A glutamate on a helix is the most distinctive residue of this site on a DUF6979 family protein from Erwiniaceae, where it sits among hydrophobic neighbours. The binder is a nanobody, numbered sequentially along its chain. All structures and outcomes here come from computer prediction, with nothing measured at the bench.

Target: MHKYSKAALITVEACASNLHLNLDDEWDKAIKTLGVSDKSCPKLAFKGLCSEGMVKGINPDRCLFKRESKNKNYAVKAANLLLTGHEADAKTLWGNVIHEKKAHNGQMFIVINLYNAGLLQKSNKSAE

Starting nanobody: EVQLVESGGGLVQAGGSLRLSCVASGIGQSHPSLAWYRQPPGNERDWVATILGGMRLYADSVKGRFTVSRDNAKNTLYLQMNSLEPEDTATYYCWDLINYIWGQGTLVTVSS

A model of the two together, with the target as the first chain:
Amino acid sequence: MHKYSKAALITVEACASNLHLNLDDEWDKAIKTLGVSDKSCPKLAFKGLCSEGMVKGINPDRCLFKRESKNKNYAVKAANLLLTGHEADAKTLWGNVIHEKKAHNGQMFIVINLYNAGLLQKSNKSAE
Amino acid sequence: EVQLVESGGGLVQAGGSLRLSCVASGIGQSHPSLAWYRQPPGNERDWVATILGGMRLYADSVKGRFTVSRDNAKNTLYLQMNSLEPEDTATYYCWDLINYIWGQGTLVTVSS
């Protein structure tokens, strides 16, 4: 079971249904409801995708999380691979985005599950 | 546990219409986050449509021809398929995105 992927889907459902909800608050509620700890790797992967406008139904202009992070960069690269037709499981996708020995900690499950739900899109964030 | 049962498949001529149903049972709540997939003969499963958070999302190949809807009172997700083409021939699956549960599938055959 992909606990943090489920949290991401619950968060998207809530935030897409009510544009006034805070993304961070809904994520925190979802992980609490699922009985899991607040881990940064999957959280930053999910919020990083949202901040890039890569998650349908989530307006990046309202995303409070704007920090750059390695986990955001891994998630964005993996999402782009899936959107361009690369077939991949989590292990293969992780290998394509990591450049050194580092354990996968749930980031690719976020990306894959959003993709499988039809929720990923190319970044719609304005150019700098 | 949650169970999904698809129905409404069958044989239809090109240009025709079908409506598929996906009934959710087991838990007393409706399932707001469901998807339709299809598997053409000898091919992989392809995403068709998703209903989530008030959004209705469609694959480009079905946009404008297929419509997803939900009846929460009946715990039922519908897929209205219009202007069917032979390329729409597939087994159609309902999928619960949150609980990771597949239905058994319903076969749609579109003859030319």
């Amino acid at each position: 079971m992909h606990k943090y992927s489920k949290a991401a889907l619950i968060t998207v459902e809530a935030c897409a249904s009510n544009l006034h909800l805070n993304l961070d608050d809904e994520w925190d509620k979802a992980i609490k409801t699922l009985g899991v700890s607040d881990k940064s790797c999957p959280k930053l992967a999910f919020k990083g995708l949202c901040s890039e406008g890569m998650v349908k139904g989530i307006n990046p202009d309202r995303c409070l999380f704007k920090r750059e992070s390695k986990n955001k960069n891994y998630a964005v690269k993996a999402a782009n691979l899936l959107l361009t037709g690369h077939e991949a499981d989590a292990k293969t996708l992780w290998g394509n985005v990591i450049h050194e020995k580092k354990a996968h900690n749930g980031q690719m499950f976020i990306v894959i599950n959003l993709y499988n739900a039809g929720l990923l899109q190319k970044s719609n964030k304005s150019a700098e | 546990e949650v169970q999904l049962v698809e129905s409404g498949g069958g044989l239809v001529q090109a240009g025709g219409s079908l409506r598929l149903s996906c009934v959710a049972s087991g838990i007393g709540q409706s399932h707001p986050s469901l998807a339709w997939y299809r598997q053409p003969p000898g091919n992989e499963r392809d995403w068709v449509a998703t209903i989530l958070g008030g959004m209705r999302l469609y694959a480009d190949s079905v946009k404008g021809r297929f419509t997803v809807s939900r009846d929460n009172a009946k715990n039922t997700l519908y897929l209205q398929m219009n202007s069917l083409e032979p390329e729409d021939t597939a087994t159609y699956y309902c999928w619960d995105l949150i609980n990771y549960i597949w239905g058994q599938g319903t076969l749609v055959t579109v003859s030319s």

That glutamate is the target's E13. The site also takes in K6, L9, I10, V12, A16, S17, N116 and A117 on helices, and M1, K56, G57, G118 and L119 in loops. Each step mutates the parent, meaning the best nanobody so far, and is compared with it.

## Step 1: Y100R

Q: The binder's Y100, in CDR3, packs against the target's N113 and hydrogen-bonds to it. What does Y100R do?

A: The variant scores below the parent and is dropped. Arginine still bonds to N113 and reaches target H2, but it may replace the ring's packing poorly.

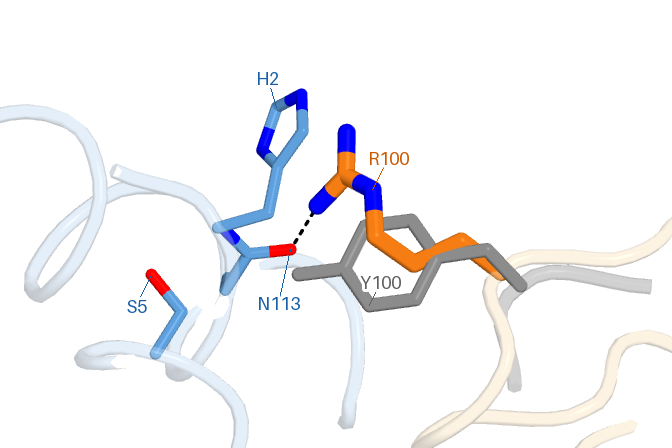
Y100R near target H2, S5 and N113, with the old side chain gray, the new one orange and target residues blue. In every panel, a dashed line is a polar contact in that particular model; only those that persist from model to model count as bonds in the text.

## Step 2: L52M

Q: In CDR2, L52 lies against target V12 and E13. How does L52M fare?

A: Predicted binding is improved, and this becomes the parent. Methionine keeps those contacts and adds target L119, probably because its flexible chain fits this hydrophobic patch. Binder W47 gains target A117 and binder I98 gains target I10, while binder G53 loses its backbone bond to target S17.

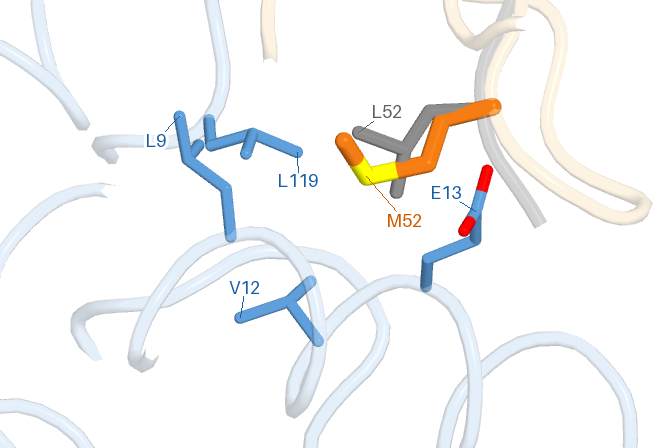
L52M with target L9, V12, E13 and L119.

## Step 3: G53S

Q: G53, in CDR2, only grazes target E13 and S17. What follows from G53S?

A: It scores below the parent and is set aside. Serine bonds to the E13 backbone and contacts S17, but binder M55 loses target K56. The added side chain may shift the loop.

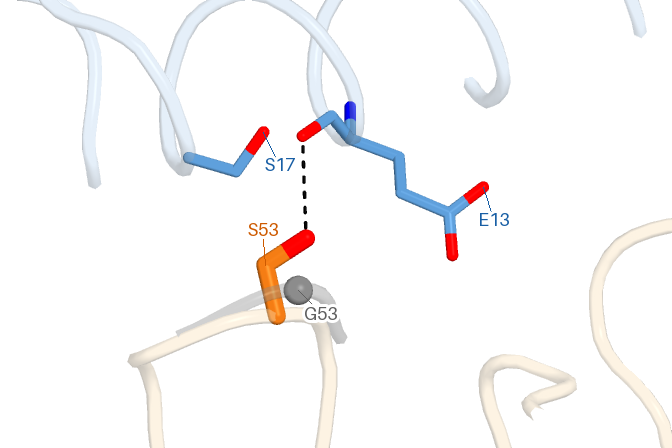
G53S beside target E13 and S17.

## Step 4: G53L and L97E

Q: G53 skims target E13 and S17, and L97 in CDR3 rests on target A117. What happens with G53L plus L97E?

A: Predicted binding is sharply reduced, so neither is kept. The model cannot place this nanobody reliably. Crowding at 53 or a charge on the hydrophobic surface facing 97 could be responsible.

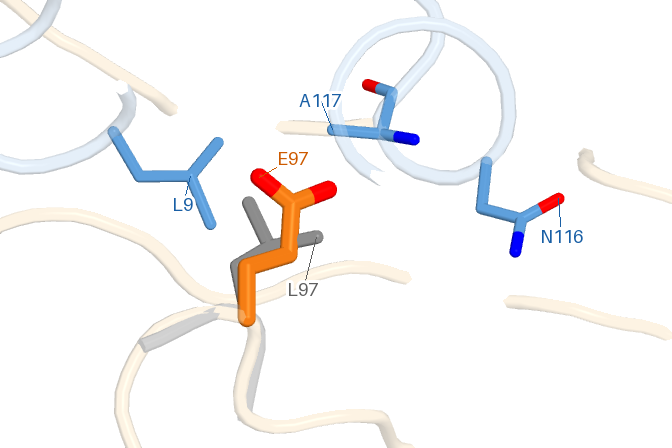
L97E, overlaid on the parent's pose, with target L9, N116 and A117.

## Step 5: L97V

Q: L97 contacts target A117. What about the shorter side chain of L97V?

A: This scores above the parent and replaces it. Valine packs against target L9 instead, suggesting that a compact hydrophobic group sits better between L9 and A117.

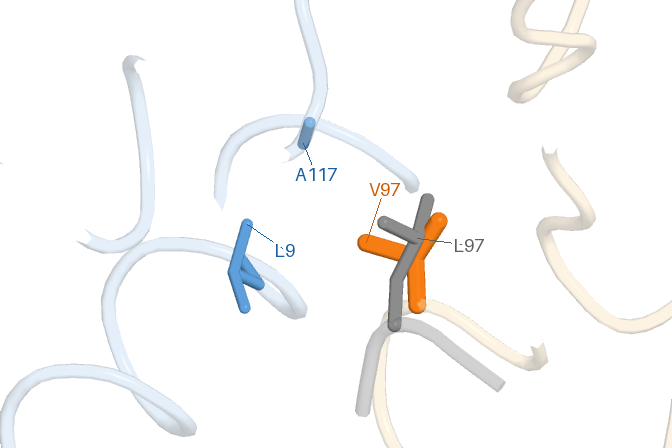
L97V with target L9 and A117.

## Step 6: P32V

Q: P32, in CDR1, brushes target E13. Does P32V matter?

A: Predicted binding is essentially unchanged, and the parent stays. Valine makes equally little contact, which may explain the tie, although binder S33 loses its backbone bond to E13.

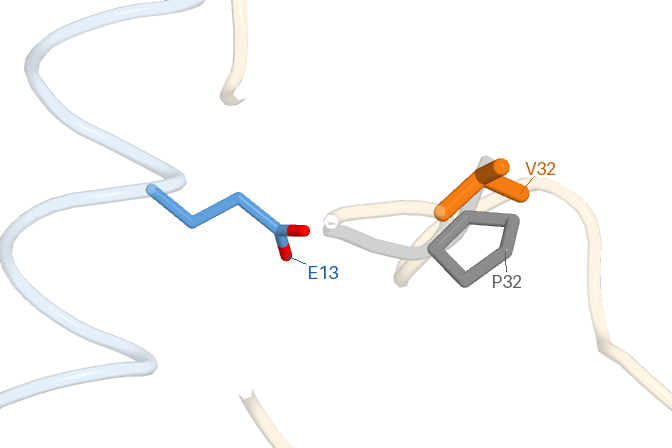
P32V near target E13.

## Step 7: I98A and Y100R

Q: In CDR3, I98 covers target K6, L9, I10 and E13, while Y100 now lies against target M1. How do I98A and Y100R fare together?

A: The pair scores far below the parent and is discarded, with no dependable binding pose. Alanine presumably gives up much of isoleucine's packing, but Y100R was already unfavorable alone, so both may contribute.

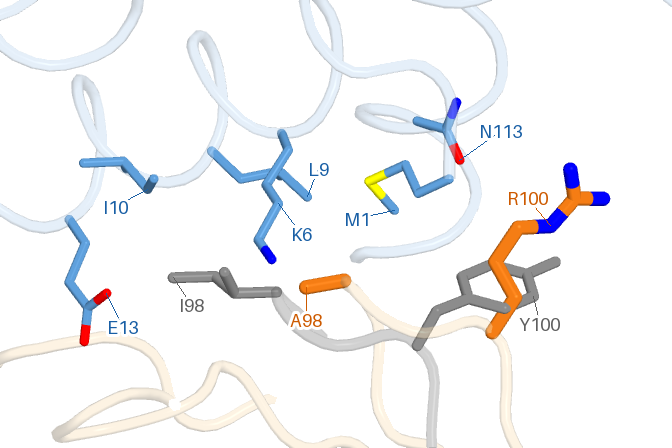
I98A and Y100R with target M1, K6, L9, I10, E13 and N113.

## Step 8: T50V

Q: T50, in CDR2, hydrogen-bonds to the backbone of target A117. What does T50V, similar in shape, do?

A: Predicted binding is greatly reduced, and threonine stays. Valine has no hydroxyl and hardly reaches A117, and binder S33 loses its bonds to target E13. The hydroxyl probably helps hold the nanobody in position.

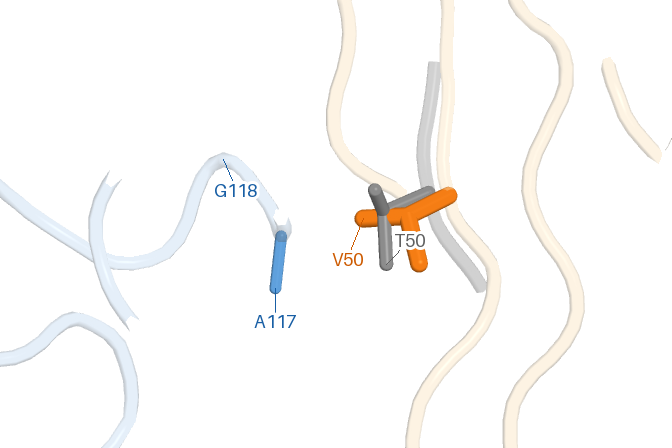
T50V with target A117 and G118.

## Step 9: P32Q

Q: P32 touches target E13 only lightly. What comes of the polar mutation P32Q?

A: It scores level with the parent, which is retained. Glutamine also just skims E13, so this side chain seems to contribute little.

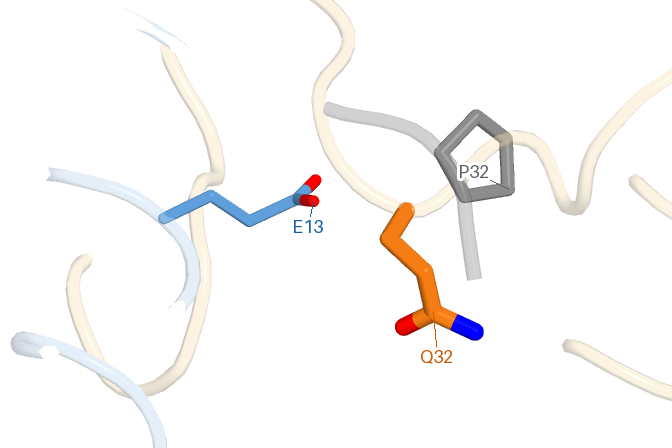
P32Q near target E13.

## Step 10: G53I

Q: G53 has only marginal contact with target E13 and S17. What is the effect of G53I?

A: The variant falls far below the parent and is dropped. Isoleucine packs against E13 and bonds to it through the backbone, and binder L57 gains target L119. However, binder M52 loses target V12, M55 loses target K56, and S33 loses its backbone bond to E13. The branched bulk likely displaces its neighbours.

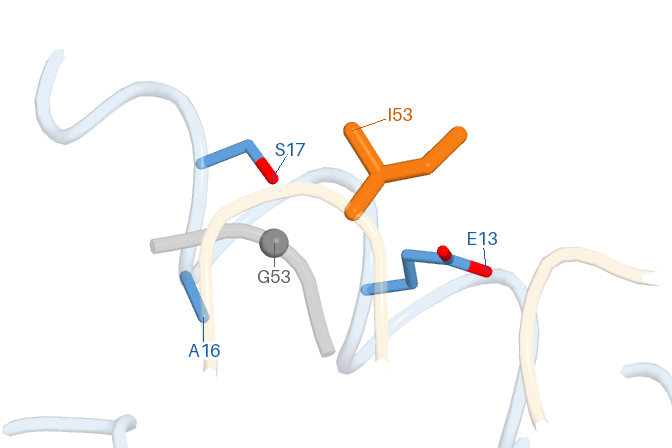
G53I with target E13, A16 and S17.

## Step 11: M52L and G54M

Q: In CDR2, M52 contacts target V12, E13 and L119, and G54 grazes target A16 and S17. What do M52L and G54M bring?

A: Predicted binding is reduced, and neither is carried forward. Leucine keeps the same partners and M54 contacts S17, but binder M55 loses target K56 and G57. A backbone bond to E13 passes from binder S33 to G53. Undoing step 2 may cost something, as may losing the glycine.

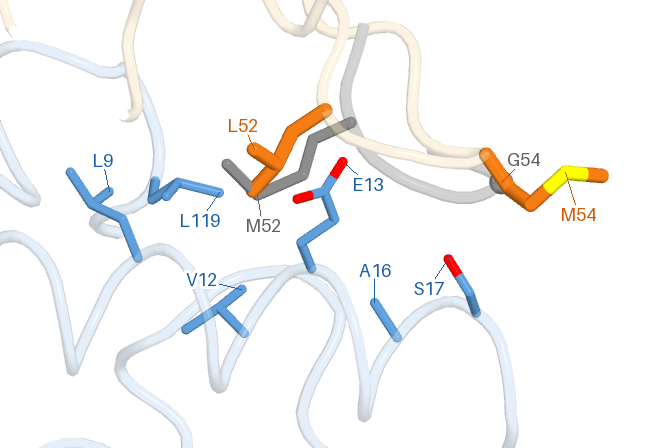
M52L and G54M with target L9, V12, E13, A16, S17 and L119.

## Step 12: L57D

Q: The binder's L57, in CDR2, leans on target K56. How does L57D fare opposite this lysine?

A: It scores far below the parent, so leucine remains. Aspartate forms a salt bridge with K56 and binder G54 gains a backbone bond to target A16, while contact with target A117 passes from binder W47 to V97. These contacts don't explain the drop. Perhaps the bridge cannot repay the cost of stripping water from the charge.

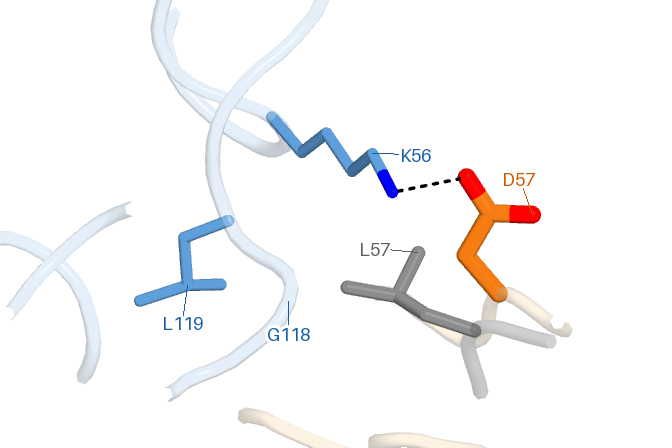
L57D with target K56, G118 and L119.

## Step 13: S33I and L57Y

Q: S33, in CDR1, hydrogen-bonds to target E13 through side chain and backbone, and L57 contacts target K56. What results from S33I with L57Y?

A: Predicted binding is improved, making this the new parent. I33 trades the bonds for packing against target L9 and E13. Y57 lies against target K56 and L119 and bonds to the backbone of target G57. Binder W47 loses target A117, and M55 loses K56. Broader packing is a plausible reason, though neither mutation can be credited separately.

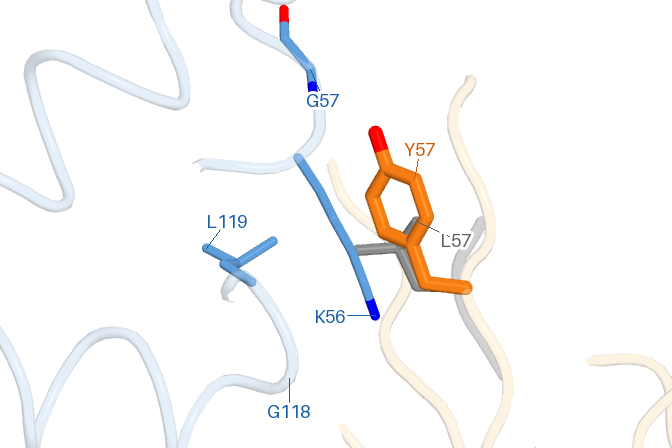
L57Y with target K56, G57, G118 and L119.

## Step 14: I33Y and V97S

Q: I33 contacts target L9 and E13, while V97 now touches target L9 and A117. What about I33Y with V97S?

A: Predicted binding is heavily reduced, and both are dropped. Y33 adds target I10 and bonds to E13, as do binder H31 and R70, while Y100 leaves target M1 to bond with N113. But S97 makes only faint contact, binder I98 loses I10, and P32 loses E13. The new polar bonds apparently cannot offset disturbed packing, whichever mutation causes it.

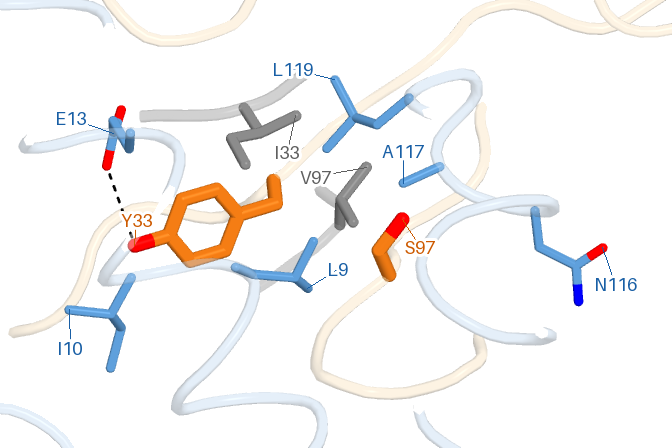
I33Y and V97S with target L9, I10, E13, N116, A117 and L119.

## Step 15: P32K and G53N

Q: P32 now rests against target E13, and G53 skims target S17. How do P32K and G53N compare?

A: Predicted binding is about unchanged, so the parent stands. Lysine contacts E13 without a salt bridge. Asparagine packs against S17 and bonds to it, which may offset the cost of replacing glycine, though it is tested only in this pair.

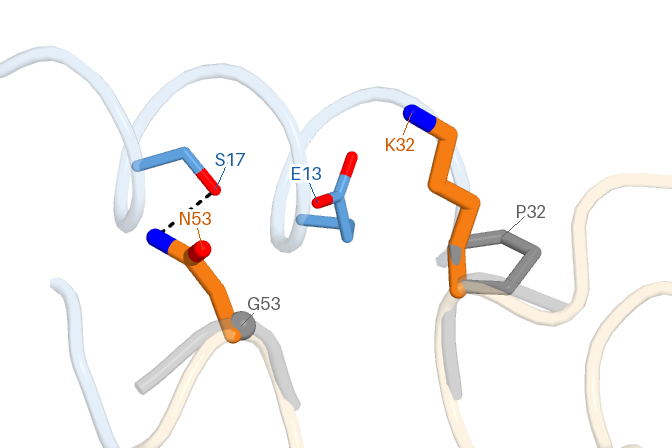
G53N and P32K with target E13 and S17.

## Step 16: P32L

Q: P32 contacts target E13. What does P32L change?

A: It scores about even with the parent and is not adopted. Leucine makes the same contact, again suggesting a tolerant position.

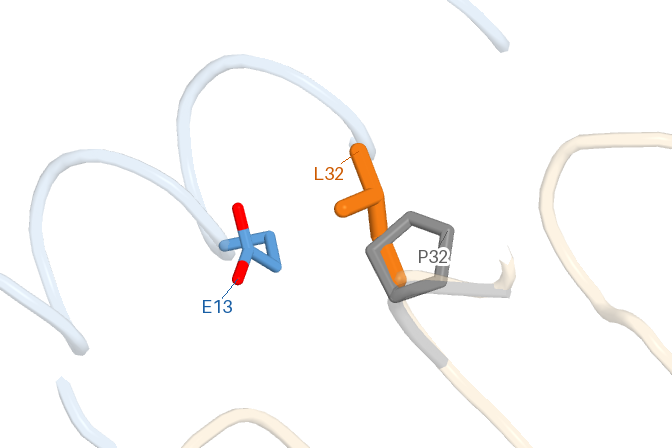
P32L beside target E13.

## The resulting design

The best design is that of step 13, carrying S33I, L52M, L57Y and L97V. It scores far above the starting nanobody, and its interface is predicted with confidence.

Final nanobody: EVQLVESGGGLVQAGGSLRLSCVASGIGQSHPILAWYRQPPGNERDWVATIMGGMRYYADSVKGRFTVSRDNAKNTLYLQMNSLEPEDTATYYCWDVINYIWGQGTLVTVSS

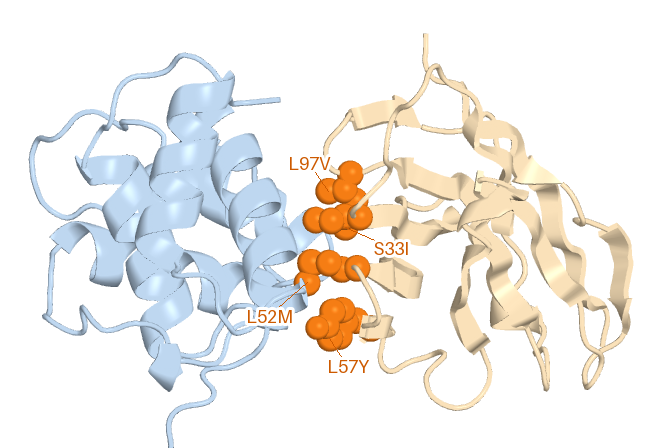
The final complex, with the target pale blue, the binder pale orange and side chains that differ from the start as orange spheres.

## What this target wants

The predictions favor hydrophobic packing along the helix bearing E13. On the binder, that means flexible methionine at 52, compact valine at 97 and isoleucine at 98. Isoleucine at 33 is favored together with tyrosine at 57, which meets target K56, G57 and L119.

They also favor a hydroxyl at binder position 50 for the backbone of target A117, and tyrosine over arginine at 100. Binder Y37 and W95 meet target N116, and W47 meets target G118, though none of these is varied. Position 32 accepts diverse side chains without gain. Glycine is the safest choice at 53, with asparagine tolerated alongside P32K.

The modelled results argue against bulky hydrophobic residues at 53, aspartate at 57 and, from paired mutations only, polar residues at 97 or alanine at 98. An extra hydrogen bond or salt bridge is no assurance of better predicted binding here.